User: How can a nanobody grip a surface where small alanines and exposed backbone lie among tyrosines and long, charged lysines? The target is the ATP-dependent Clp protease adapter protein ClpS.

Target sequence: MTTPVEQERTQAEPVAEEGASADSPWMTLVWNDPVNLMSYVTYVFQKVFGYSKDHATKLMMDVHHKGRAVVSSGAKDKMEADVAKLHAAGLWATMQRSS

Starting nanobody: QVQLVETGGGLVQPGGSLRLSCTASGFTIGSVIMNWVRQAPGKGLEWLSGINPGSPSHYYADSVKGRFTISRDNAKNTLYLQMNSLQPDDTAVYFCAKFDPSGPPATPLEGLFDYWGQGTQVTVSS

Reply: It needs both nonpolar packing and hydrogen bonds. At the start, the binder's CDR3 meets the helical target residues Y40, Y43, K47, K85, A88 and A89, while CDR1, CDR2 and the framework gather around target A84 to W92. Numbering is sequential along each chain and follows no antibody scheme. All structures and outcomes here are computed, not measured.

User: What does the first trial, F113L in CDR3, do?

Reply: It is strongly disfavored by the calculation. Binder F113 rests against target A88, and with leucine there is no reliable pose. A broad ring may cover that small alanine in a way leucine cannot.

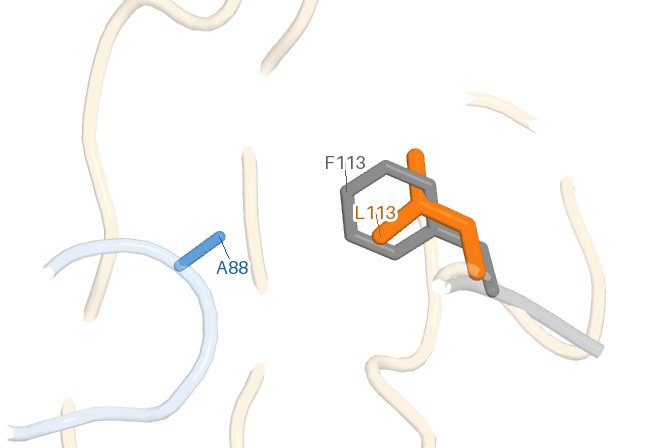
F113L is overlaid on the earlier pose near target A88, with the old side chain gray, the new one orange and target residues blue. Throughout, dashed lines are the polar contacts of just the one model drawn; some don't hold up in repeat predictions, and the text doesn't count them.

User: And G103N, in the same loop?

Reply: The calculation disfavors it. Binder G103 only grazes target Y43 and K47, yet the asparagine variant cannot be placed with confidence. The loop may need glycine's small size or backbone freedom.

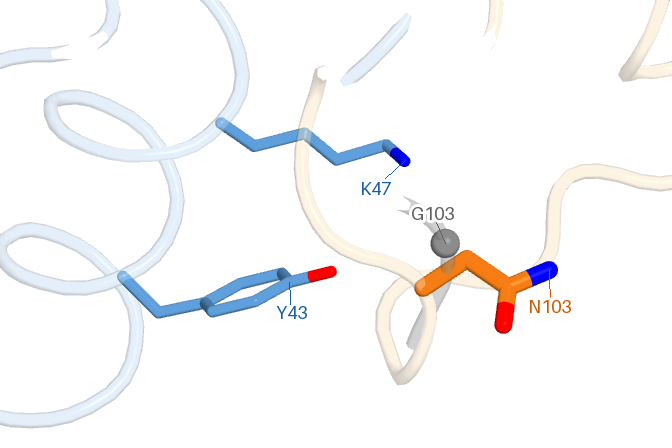
G103N is overlaid on the earlier pose beside target Y43 and K47.

User: What about an aromatic residue there, G103Y?

Reply: This change is heavily disfavored, so the start remains the running best. No dependable pose emerges, perhaps because the ring has too little room where glycine approaches target Y43 and K47.

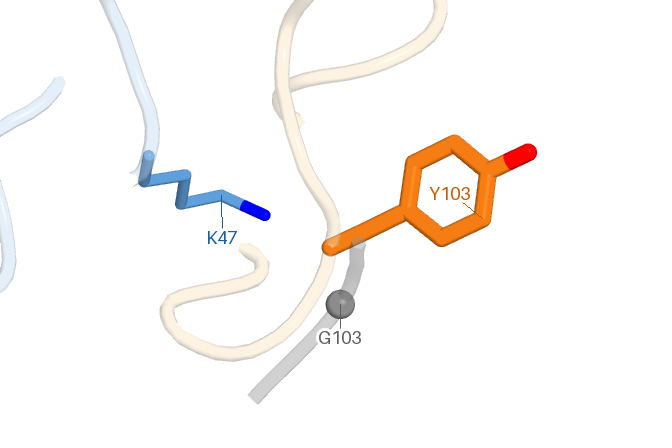
G103Y appears on the earlier pose next to target K47.

User: How do S57I in CDR2 and P101V in CDR3 fare together?

Reply: The pair is favored and becomes the running best. Binder position 57 trades faint contact with target Q7 and D33 for faint contact with R9, while position 101 keeps its backbone hydrogen bond to target Y43. Binder D100 gains a backbone bond to that tyrosine as S102 loses its own. Binder F99 also reaches target A88, and binder Y59 bonds to the backbone of target L91. Removing proline may let CDR3 settle differently, but this trial cannot separate the changes.

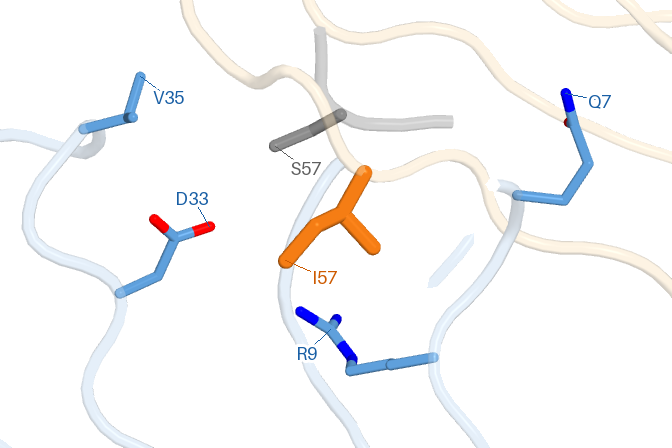
S57I is shown with target Q7, R9, D33 and V35.

User: What happens with F99M in CDR3?

Reply: The calculation strongly disfavors it. Binder F99 lies against target Y40, K47, A88 and A89, whereas methionine yields no trustworthy pose. A flexible nonpolar chain seems a poor substitute for the flat ring.

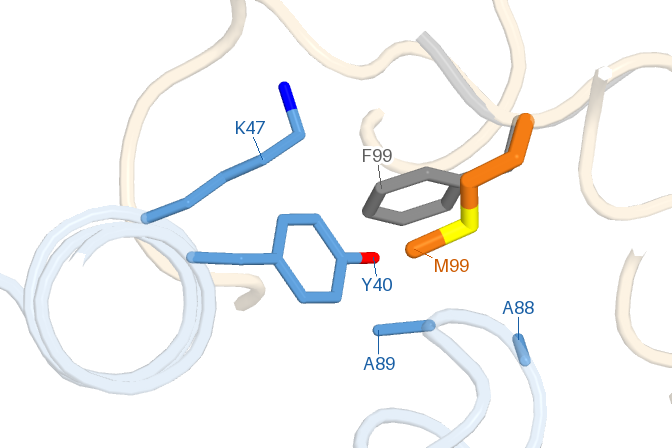
F99M is set on the earlier pose among target Y40, K47, A88 and A89.

User: And H58Y in CDR2?

Reply: This one is favored and carried forward. Histidine skims target Q7 and E8, and tyrosine skims E6 and Q7, which explains little. Elsewhere, binder I57 meets target V35, and binder S102 regains its bond to target Y43. Binder Y59 now bonds to the target backbone at G90 instead of L91 and W92. The benefit may be indirect.

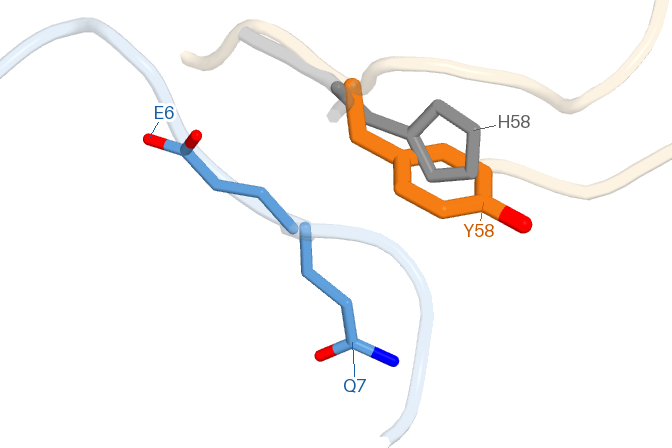
H58Y is shown beside target E6 and Q7.

User: What if proline returns, with V101P?

Reply: The reversal is disfavored. Binder V101 makes a backbone hydrogen bond to target Y43, which proline here only brushes. With this change isolated, valine is preferred, possibly because proline constrains the loop.

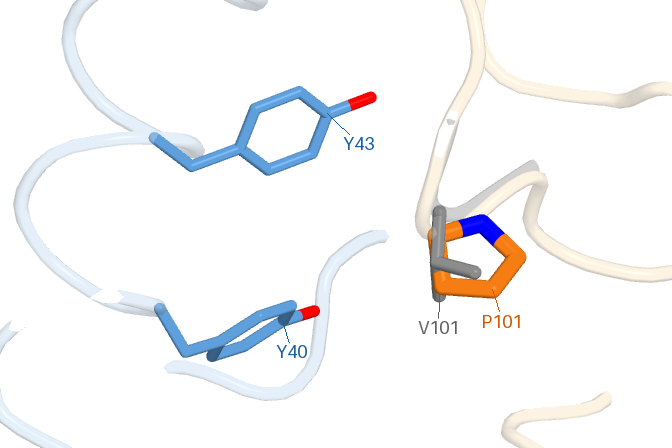
V101P is shown with target Y40 and Y43.

User: How about N35V in CDR1 with G103L in CDR3?

Reply: Together they are strongly disfavored. In the running best, binder N35 touches target A88 and hydrogen-bonds to its backbone, while the backbone of binder G103 bonds to target Y43. The variant has no reliable pose. Valine lacks asparagine's amide and leucine may crowd the loop, but neither can be blamed alone.

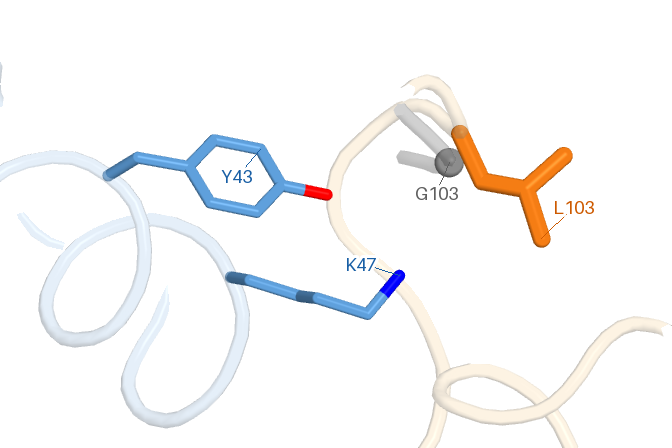
G103L is overlaid on the earlier pose near target Y43 and K47.

User: What does G103A do by itself?

Reply: The calculation disfavors it by a wide margin. Glycine's backbone bonds to target Y43, and adding just a methyl group leaves the binder's placement uncertain. Since small and large replacements all lose, the loop may need a backbone shape that glycine adopts most easily.

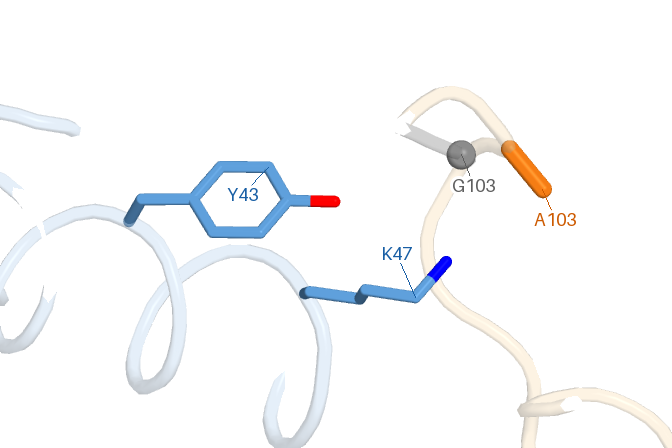
G103A is shown with target Y43 and K47.

User: And V101I?

Reply: Isoleucine is disfavored, so valine stays. It keeps the backbone bond to target Y43 and adds packing against target Y40. However, binder F99 loses its contact with that same Y40, and binder D100 and S102 lose their bonds to target Y43. The extra carbon seems to gain a contact at its neighbors' expense.

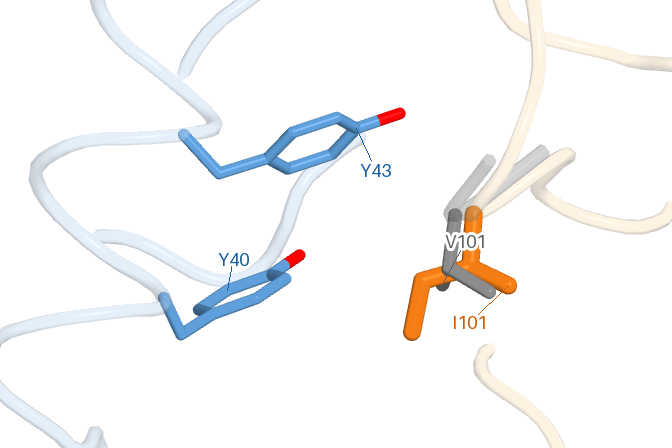
V101I is shown beside target Y40 and Y43.

User: What comes of adding a hydroxyl, with F99Y?

Reply: It is heavily disfavored by the calculation. Phenylalanine nestles among target Y40, K47, A88 and A89, but tyrosine gives no convincing pose. The hydroxyl may lack room or a hydrogen-bond partner.

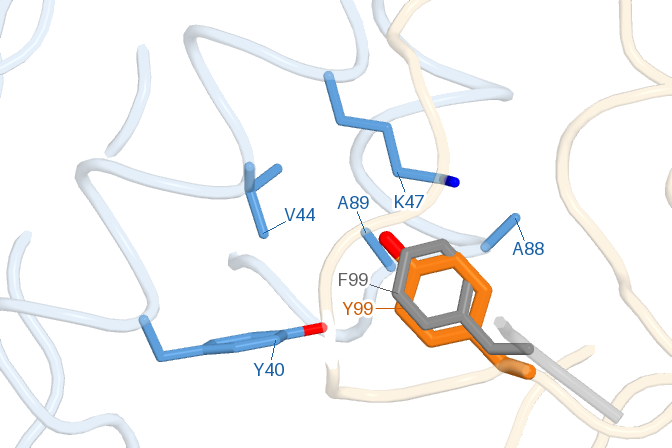
F99Y appears on the earlier pose with target Y40, V44, K47, A88 and A89.

User: And a branched side chain there, F99I?

Reply: That is strongly disfavored too. Of the ring's target contacts, isoleucine keeps only A89, and the pose shifts. Binder L109 picks up target A84, but binder Y59 loses its bond to target G90, and binder D100 and S102 lose theirs to target Y43. Isoleucine probably cannot span the space the ring fills.

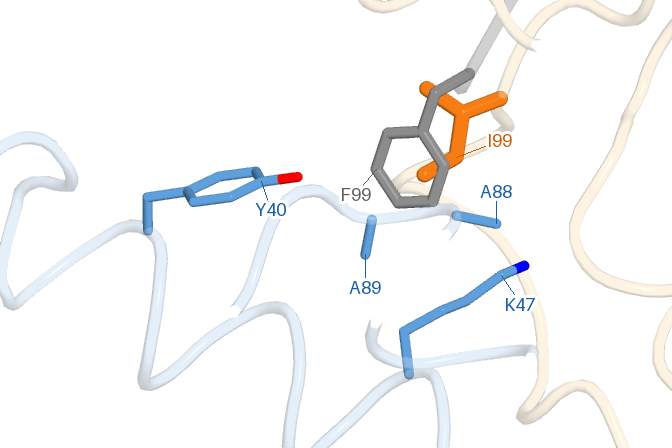
F99I is shown among target Y40, K47, A88 and A89.

User: How does I33P in CDR1 fare?

Reply: The calculation favors it, and it joins the running best. Isoleucine only grazes target Y40, A88, A89 and G90, whereas proline sits against A89. Binder N52 gains packing with target G90 and binder D100 with target K47, though binder I57 leaves target V35. The compact ring may let the neighboring loops seat more closely.

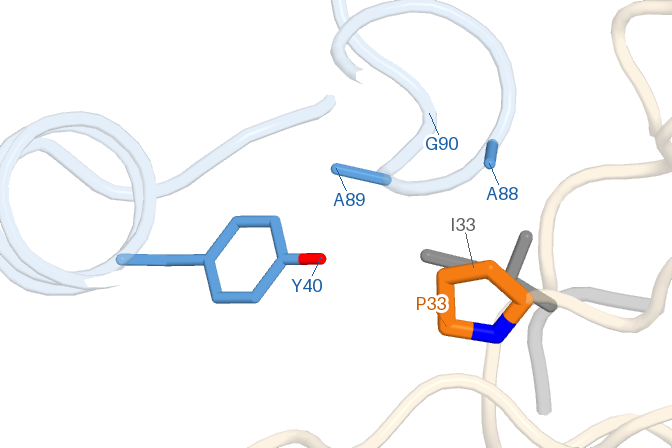
I33P is shown with target Y40, A88, A89 and G90.

User: What about F99I combined with G111I, both in CDR3?

Reply: The combination is strongly disfavored. Before it, binder F99 contacts target Y40, A88 and A89, and the backbone of binder G111 bonds to target K47. Afterward, no pose is dependable. F99I alone already fares badly, so the effect of G111I is unclear.

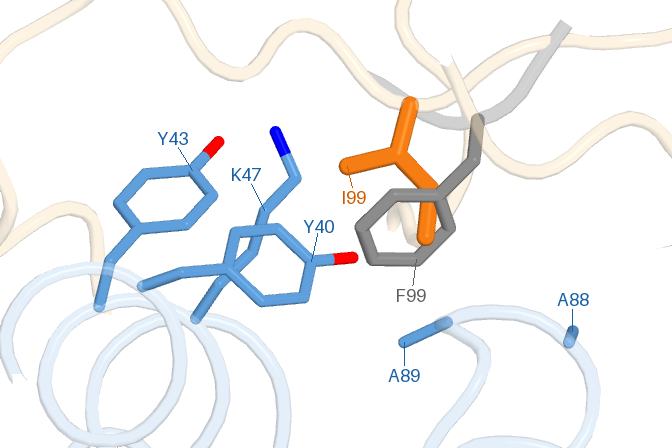
F99I is shown near target Y40, Y43, K47, A88 and A89.

User: And L112W, further along CDR3?

Reply: Tryptophan is disfavored by a large margin. Leucine lies against target K47, V48 and K85, while tryptophan meets A84, K85 and A88. Hydrogen bonds from binder N52 to target G90 and from binder T107 to target K85 disappear. The ring may be too bulky for leucine's niche.

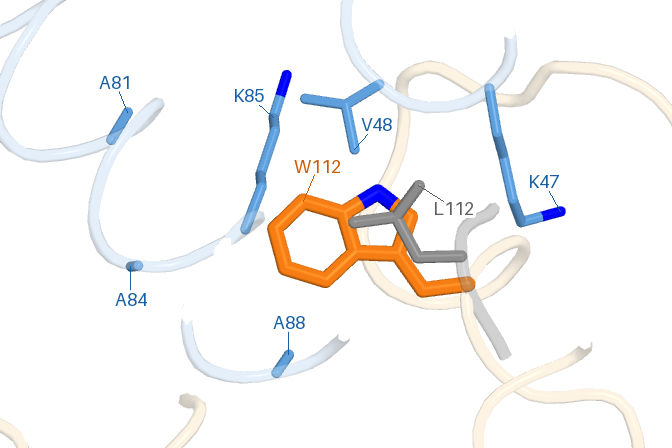
L112W is shown with target K47, V48, A81, A84, K85 and A88.

User: What does S102Y in that loop do?

Reply: The calculation strongly disfavors it. Binder S102 bonds through its backbone to target Y43, and the variant cannot be placed reliably. A large ring may disturb the loop shape that presents this backbone.

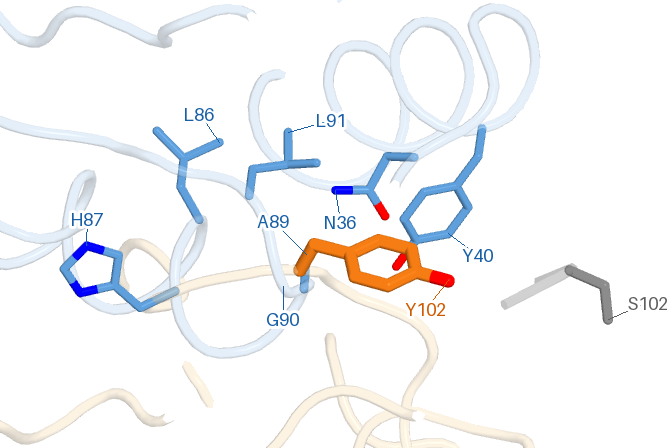
S102Y is set on the earlier pose with target N36, Y40, L86, H87, A89, G90 and L91.

User: How about L112Q?

Reply: It is heavily disfavored. Leucine's fit against target K47, V48 and K85 gives way to an uncertain pose. Lysines have nonpolar stems beneath their charged tips, so this niche probably suits leucine better than a polar amide.

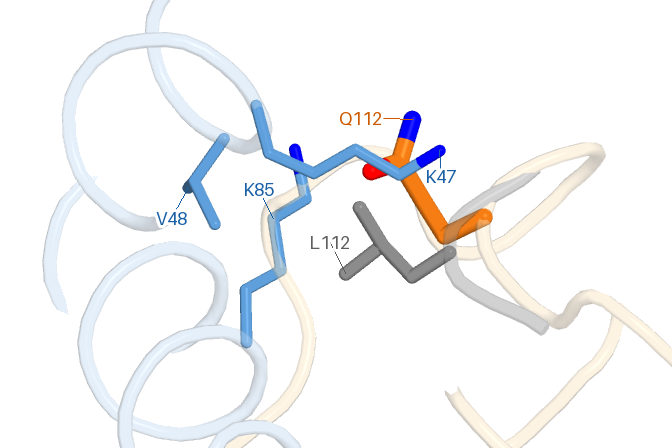
L112Q is overlaid on the earlier pose beside target K47, V48 and K85.

User: And P105L, also in CDR3?

Reply: This change is strongly disfavored by the calculation. Leucine touches target Q46 and K47 just as proline does, but the pose moves and binder G111 loses its backbone bond to target K47. Proline's rigidity may hold the loop in register.

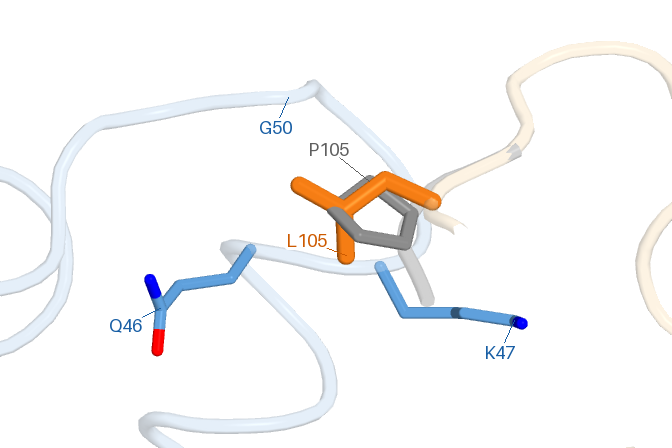
P105L is shown with target Q46, K47 and G50.

User: Which design is best overall?

Reply: The one carrying I33P, S57I, H58Y and P101V. The calculation strongly favors it over the start, and its interface is predicted with confidence.

Final sequence: QVQLVETGGGLVQPGGSLRLSCTASGFTIGSVPMNWVRQAPGKGLEWLSGINPGSPIYYYADSVKGRFTISRDNAKNTLYLQMNSLQPDDTAVYFCAKFDVSGPPATPLEGLFDYWGQGTQVTVSS

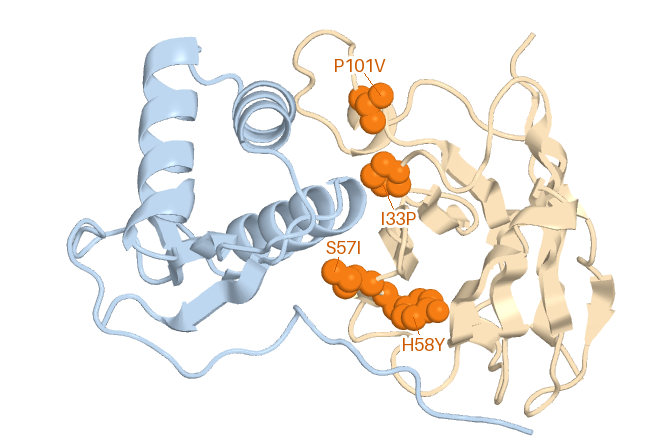
The whole final complex shows the target in pale blue, the binder in pale orange and the side chains that differ from the start as orange spheres.

User: What does this target want from a binder?

Reply: The predictions favor closely fitted nonpolar side chains on its helices: binder F99 against target Y40, A88 and A89, binder L112 among target K47, V48 and K85, and binder F113 over target A88. They also favor compact residues nearby, with binder P33 on target A89 and binder V101 by target Y40. Tyrosine is preferred to histidine at binder position 58, for less clear reasons.

CDR3 offers backbone hydrogen bonds to target Y43, K47 and K85, and the predictions favor keeping the binder's small S102, flexible G103 and rigid P105, probably to preserve that geometry. Binder N35, N52 and Y59 bond to the target backbone at A88, G90 and L91, and binder W47 covers target A84, H87 and A88, though none of these binder residues is changed alone.

The predictions argue against replacing either phenylalanine, giving binder position 103 a side chain, enlarging positions 101 or 102, or putting a bulky or polar residue at 112. A new contact tends to be a poor trade when it unsettles the packing and backbone bonds around it.